User: The target is the auto-transporter adhesin head GIN domain-containing protein from Flavobacteriaceae.

Target sequence: MKIRIKDNSIRLRLTKTDVDDLRNKHVVACRTVISKKKLFQYELRILKDATKISAAFGNGKITLTLSPEIAHVLTETNEITVKGEQNNGSNEKLSLLIEKDLQCLDETEEDQSDMYDNPNSAC

Starting antibody Fv, numbered sequentially along each chain (H: heavy, L: light, target residues unprefixed): VH: QVQLVQSGAEVRKPGASVTVSCKTSGYNFLKSPFVWVRQAPGQGLEWMGVIFIRLNIPYFAQKFKGRVTLTRDTSTSTVFMELSSLRSDDTAIYYCARGRIPRLGGGYFHSAEFWGQGTLVTVSS VL: DIVMTQSPLSLPVTPGEAASISCRSSQSLADSNIPGSLDWYLQKPGQSPQLLIYLISKRDTGVPHRFSGSGSGTEFTLKISRVEAEDVGVYYCMQNLSPRTFGQGTKVEIK

Co-folded model of the target and the binder:
């Protein structure tokens, strides 16, 4: 699972395997080891009592949360993207995107074999 | 064609439990949400809960939390609703329904499109 | 819980006339995060409920065009442009925001 952070925007991109893990385990967890015992972590989680998409941050971890309803749309339908936003305590909102990772037609070093087909053919 | 066939009428005493089954002969059982709704005699519709089959996650109205269990058997394409600690005011027709599978741009919610025939549960002392 | 309030609760109609049913939510269904939705269901005498309208205004498959839904925020309306005898029954709105709740029902009868 990839994360893209730009200003007040967080985007998660899920491979086919990530979507299967979300479906079966209700969580997709990722980490980057920066140095010995120093981790940056991010995860996407289904919470049974959630009603919206939300994000939390603490202890070097970003957690995005889906409701079961929204998770079902992502895992069981052909919808590519689910969207949400939350107030971040400023005049701006935090934009949250969770989407299926689409194949790029441009040359790349990344293995795209576990990505979804791109209907628009562009990254 | 989507078809939802529910189990037959049940009579129970207060304090007992009841299980209503709902079998589908249609397509996309794993991809479908299944909704449970009840209707007391002469009353309106009351939403009870939903189960997302492949996720295997139930979600309940607050009133029914702790008393309702929703399960499924994927090998028989069957969903089950168990209501425990029955009271006389649980006497109702219990419906199962299959939710719509959202299409692109069709929103995030699963409206109950296909309904079973209903199952009368009578709770009497 | 979001309370859904229907008006009127009883609606006697003459065939060929228009009918209008109101549904009001106790809080806005227009959430900026994930907008809620509103459904309309019809239960004909002795039958299971059937879906008429989803996403406030979209007709389910096979629903006649005389049925239309509209509204936003806390106010929603189902209109029947020309009531037919087969339209008798109890009409329910249902909010999909969280949790799901039905209105009390509106009984439509022929005068």

Model: All structures and binding outcomes here are predictions, with no measured affinity behind them.

User: In CDR-L1, L:N33 lies against target K52 and hydrogen-bonds to the backbone of I53 and E85. What does L:N33D do?

Model: Predicted binding stays about level, so the swap is not kept. The aspartate touches E85 but loses those hydrogen bonds and puts like charges together. This edge of the interface seems to tolerate that.

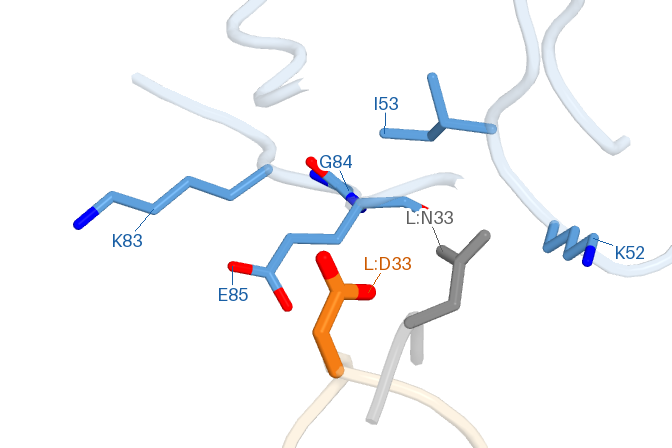
L:N33D near target K52, I53 and E85, with the old side chain gray, the new one orange and target residues blue. Only one of the repeated predictions is pictured each time, with dashes for its possible hydrogen bonds; the discussion ignores those that don't recur across predictions.

User: H:I57 in CDR-H2 rests on target H26, I46, K48 and P68, while L:P99 in CDR-L3 has no lasting contact. What about H:I57F/L:P99R?

Model: The pair makes no appreciable predicted difference and is dropped. Phenylalanine meets the same residues, and arginine forms a salt bridge with D49. Nearby, H:Y59 and H:P102 gain contacts while H:P33 and L:S98 lose theirs, so the changes may cancel.

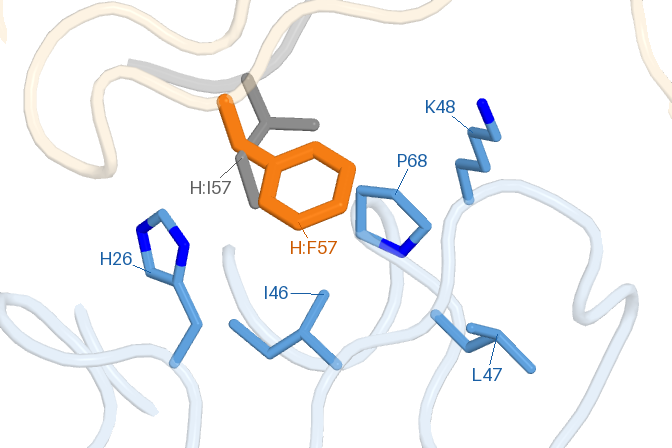
H:I57F with target H26, I46, K48 and P68.

User: H:L55 in CDR-H2 contacts target R23, I46, A71 and H72, with a backbone hydrogen bond to H26. How does H:L55M fare?

Model: It is predicted to be neutral, and the parent sequence stands. Methionine trades I46 for P68 and keeps the rest, although H:P33 and H:L104 each give up an interaction. One flexible hydrophobic side chain appears to substitute for another.

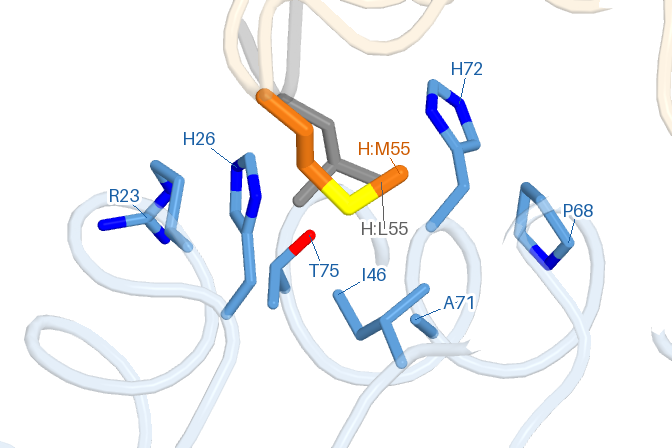
H:L55M among target R23, H26, I46, P68, A71 and H72.

User: And L:P99R alone, where the proline makes no steady contact?

Model: Neither a gain nor a loss is predicted, so proline stays. The arginine only grazes D49 this time, suggesting that its salt bridge is unreliable. H:P33 and L:S98 again lose their contacts.

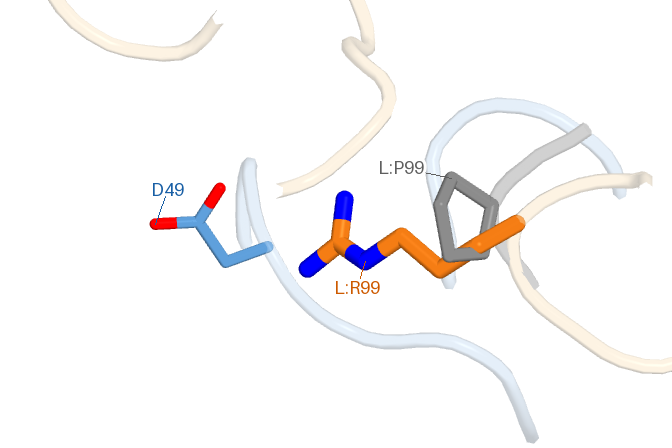
L:P99R beside target D49.

User: Take H:L55M/H:P102L. The leucine at H:55 sits among target R23, I46, A71 and H72, and the CDR-H3 proline just brushes V73 and T77.

Model: This variant brings a predicted gain and becomes the parent sequence. H:M55 sits as it does on its own, and H:L102 has no stable contact. Elsewhere, H:Y59 reaches K48 and D49 and H:I101 reaches E69, while H:P33 leaves H72 and H:L104 leaves E79.

Since H:L55M alone is neutral, replacing the proline probably matters, perhaps by letting the loop settle differently. Whether it also needs the methionine is unresolved.

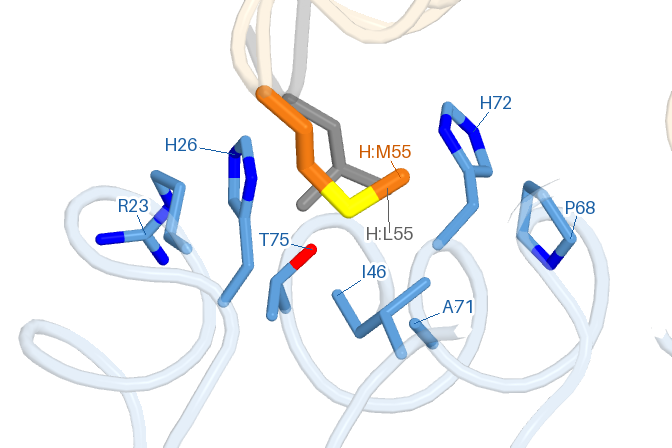
H:L55M with target R23, H26, I46, P68, A71 and H72.

User: H:K31 in CDR-H1 hydrogen-bonds through its backbone to target H72. What happens with H:K31Y?

Model: The prediction hardly moves, and lysine is retained. Tyrosine preserves the bond and adds contact with E76. A backbone interaction can survive a change of side chain, which likely explains the tolerance.

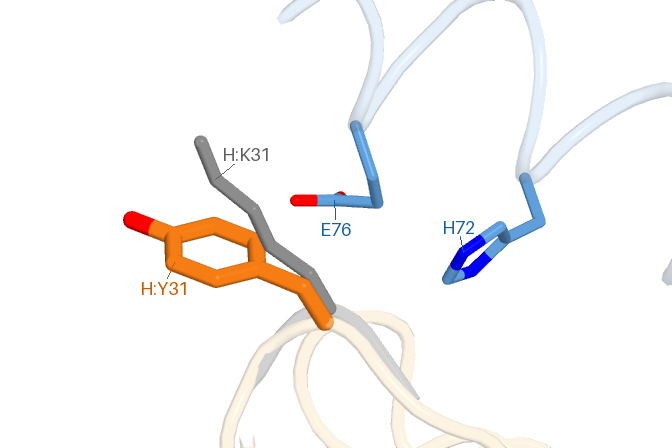
H:K31Y next to target H72 and E76.

User: L:D31 in CDR-L1 forms a salt bridge with target K52, and L:S98 in CDR-L3 skims D49 and T51. How about L:D31K/L:S98Q?

Model: A predicted loss follows, and both swaps are discarded. The lysine finds no steady partner, and the glutamine only just reaches E69. Reversing the charge that pairs with K52 is a plausible cause, though the two swaps are not separated.

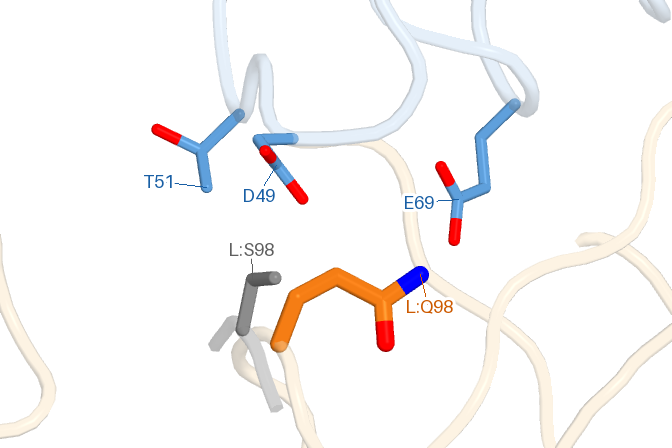
L:S98Q near target D49, T51 and E69.

User: In the current parent sequence, L:N33 touches target E85 and hydrogen-bonds to it. What does L:N33D do here?

Model: Predicted binding is again essentially unchanged, so asparagine remains. Aspartate stays against E85 without the hydrogen bond, despite their like charges. That bond seems to contribute little.

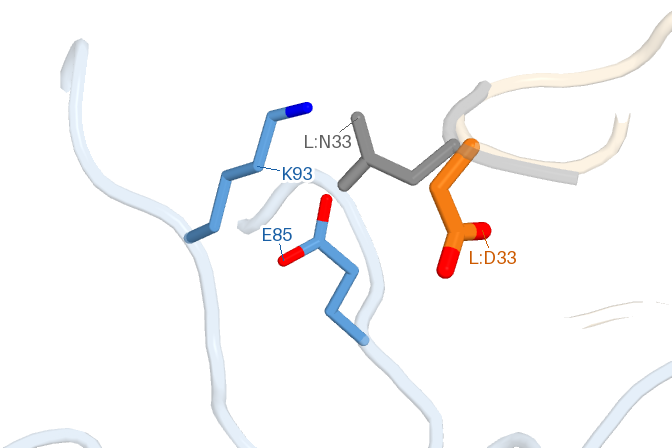
L:N33D with target E85 and K93.

User: H:I101 in CDR-H3 leans on target E69 and H72, and L:D31 pairs with K52. What comes of H:I101L/L:D31S?

Model: The predicted loss is large, and the parent sequence is kept. The variant cannot be placed on the target with confidence, so its contacts are unknown. Leucine branches differently and may fit the target helix poorly, while serine cannot form the salt bridge. Either or both could be responsible.

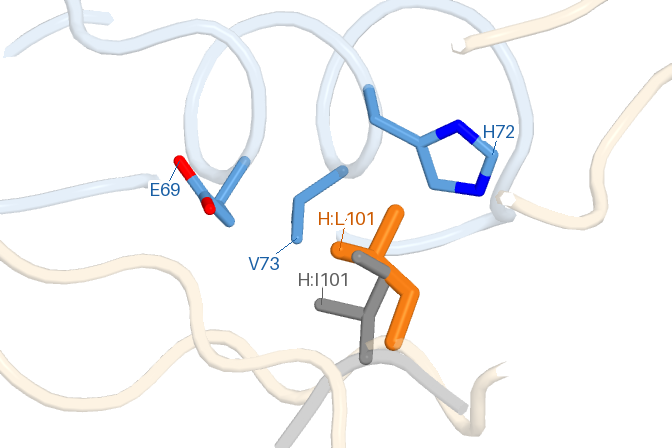
H:I101L, with the variant laid onto the earlier design's pose, near target E69, H72 and V73.

User: H:H110 in CDR-H3 hydrogen-bonds to target E69. And H:H110R?

Model: That gives a predicted loss, so histidine stays. Arginine does form a salt bridge with E69, and the contacts alone do not explain the drop. Its length may be awkward here, or its charge redundant, since L:R100 already pairs with E69.

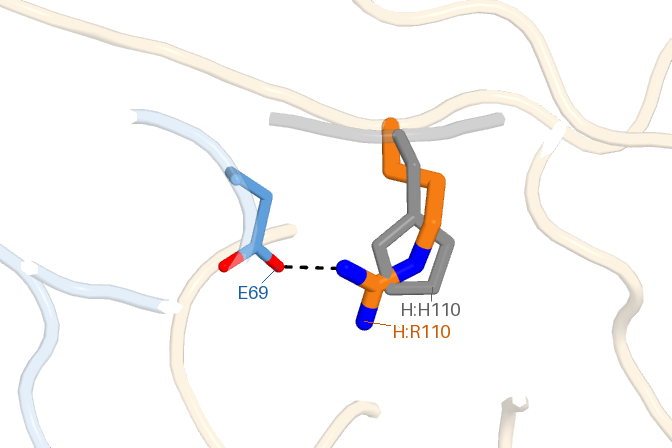
H:H110R facing target E69.

User: L:S98 has only glancing contact with target D49 and T51. What about L:S98A?

Model: The variant is predicted to bind about as well as the parent sequence and is not adopted. Alanine still brushes T51, so the serine hydroxyl appears dispensable.

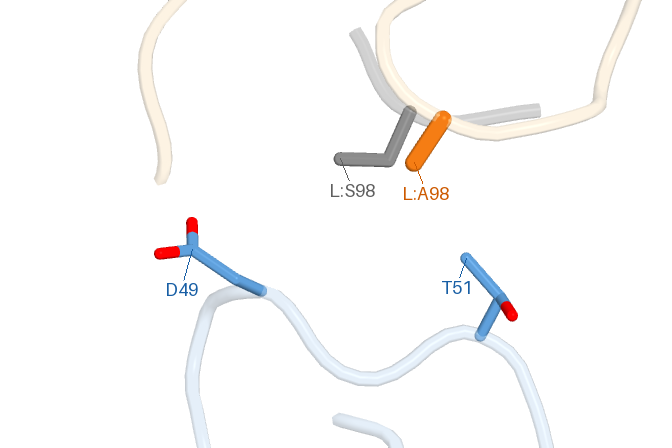
L:S98A beside target D49 and T51.

User: Back at L:N33, with its hydrogen bond to target E85, what does L:N33R do?

Model: It produces a predicted loss and is set aside. Arginine makes a salt bridge with E85 but also presses against the positively charged K93. With asparagine and aspartate both tolerated, the likely problem is a long, positive side chain reaching that lysine.

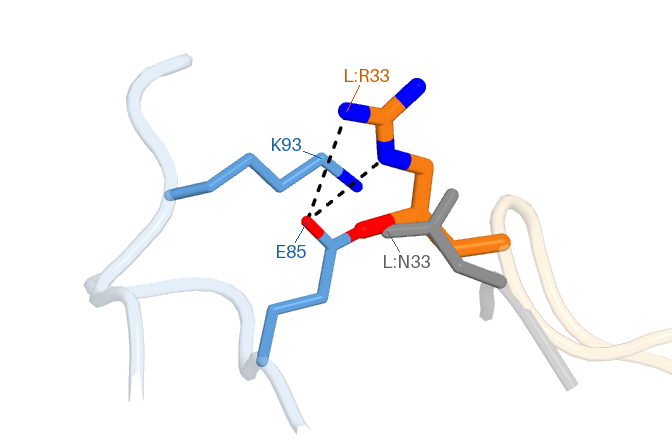
L:N33R with target E85 and K93.

User: H:Y108 in CDR-H3 covers target I70, V73 and V82, and L:I34 in CDR-L1 rests against K52. How does H:Y108K/L:I34R fare?

Model: This is a large predicted loss, and neither swap is kept. Lysine makes only faint contact with E69 and I70, and arginine has no steady partner. H:Y59 also loses K48, H:I101 loses E69, and the salt bridge from L:D31 to K52 disappears.

Taking an aromatic ring off a hydrophobic patch and adding positive charge near K52 could each hurt, but their shares cannot be assigned.

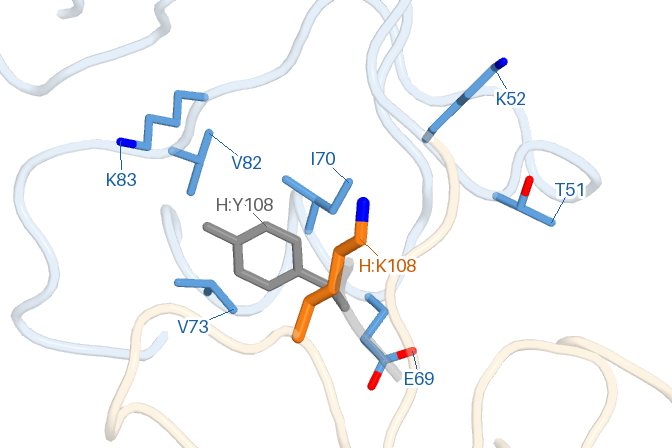
H:Y108K with target E69, I70, V73 and V82.

User: H:I57 still lies against target H26, I46, K48 and P68. What about H:I57F alone?

Model: The swap yields a predicted gain and is carried forward. Phenylalanine touches the same residues, while H:Y59 loses D49 and framework H:K65 comes near the like-charged K48. These contacts do not explain the gain, though the larger ring may cover the patch more fully.

The same swap is neutral when paired with L:P99R in the starting design, so its benefit may depend on the surrounding sequence.

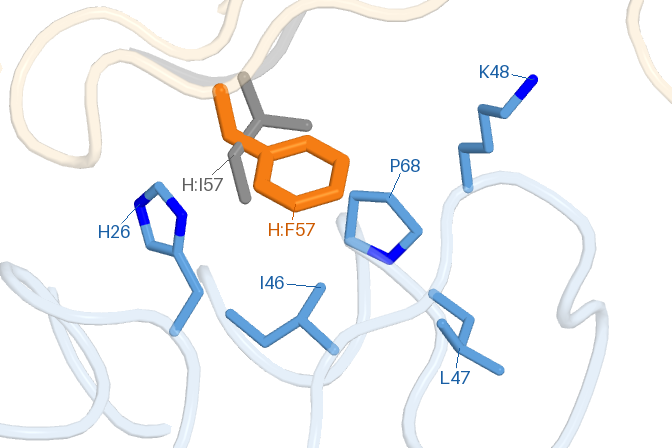
H:I57F against target H26, I46, K48 and P68.

User: Which design is best overall, and what does this target want from a binder?

Model: The best carries H:L55M/H:I57F/H:P102L, with a large predicted gain over the start and a confidently modelled interface.

Final sequence: VH: QVQLVQSGAEVRKPGASVTVSCKTSGYNFLKSPFVWVRQAPGQGLEWMGVIFIRMNFPYFAQKFKGRVTLTRDTSTSTVFMELSSLRSDDTAIYYCARGRILRLGGGYFHSAEFWGQGTLVTVSS VL: DIVMTQSPLSLPVTPGEAASISCRSSQSLADSNIPGSLDWYLQKPGQSPQLLIYLISKRDTGVPHRFSGSGSGTEFTLKISRVEAEDVGVYYCMQNLSPRTFGQGTKVEIK

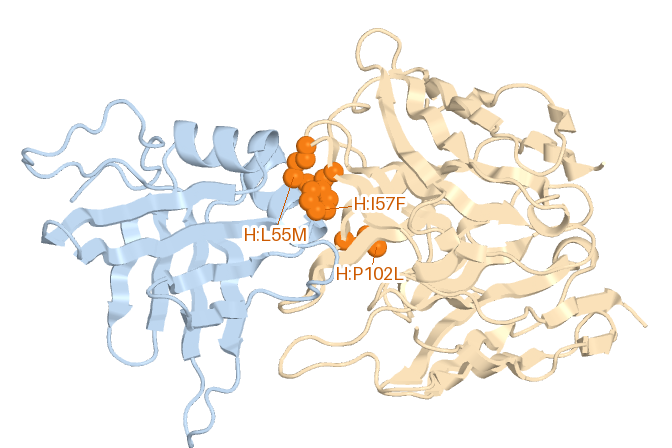
The whole final complex, with the target pale blue, the binder pale orange and side chains that differ from the start as orange spheres.

The predictions favor hydrophobic and aromatic coverage of the target helix around P68 to V73 and the surface beside it. In CDR-H2, that means H:F52 over P68, E69 and H72, leucine or methionine at H:55, and phenylalanine at H:57 against H26, I46, K48 and P68. In CDR-H3, they favor keeping H:I101 against the helix and H:Y108 over I70, V73 and V82, although both are changed only alongside other swaps. Leucine at H:102, paired with H:M55, seems to help indirectly.

Among the modelled polar contacts, target E69 takes hydrogen bonds from H:H110 and H:Y59 and a salt bridge from L:R100. H:R54 pairs with E76, H:R103 with E79, and L:D31 with K52. Both variants that replace L:D31 show predicted losses, so an acidic side chain is the safer choice there.

The predictions argue against arginine at H:110 or L:33, even though each makes a salt bridge, and more tentatively against lysine at H:108 or positive charge near target K52. They favor a short polar side chain at L:33, and leave some freedom at H:31, L:98 and L:99.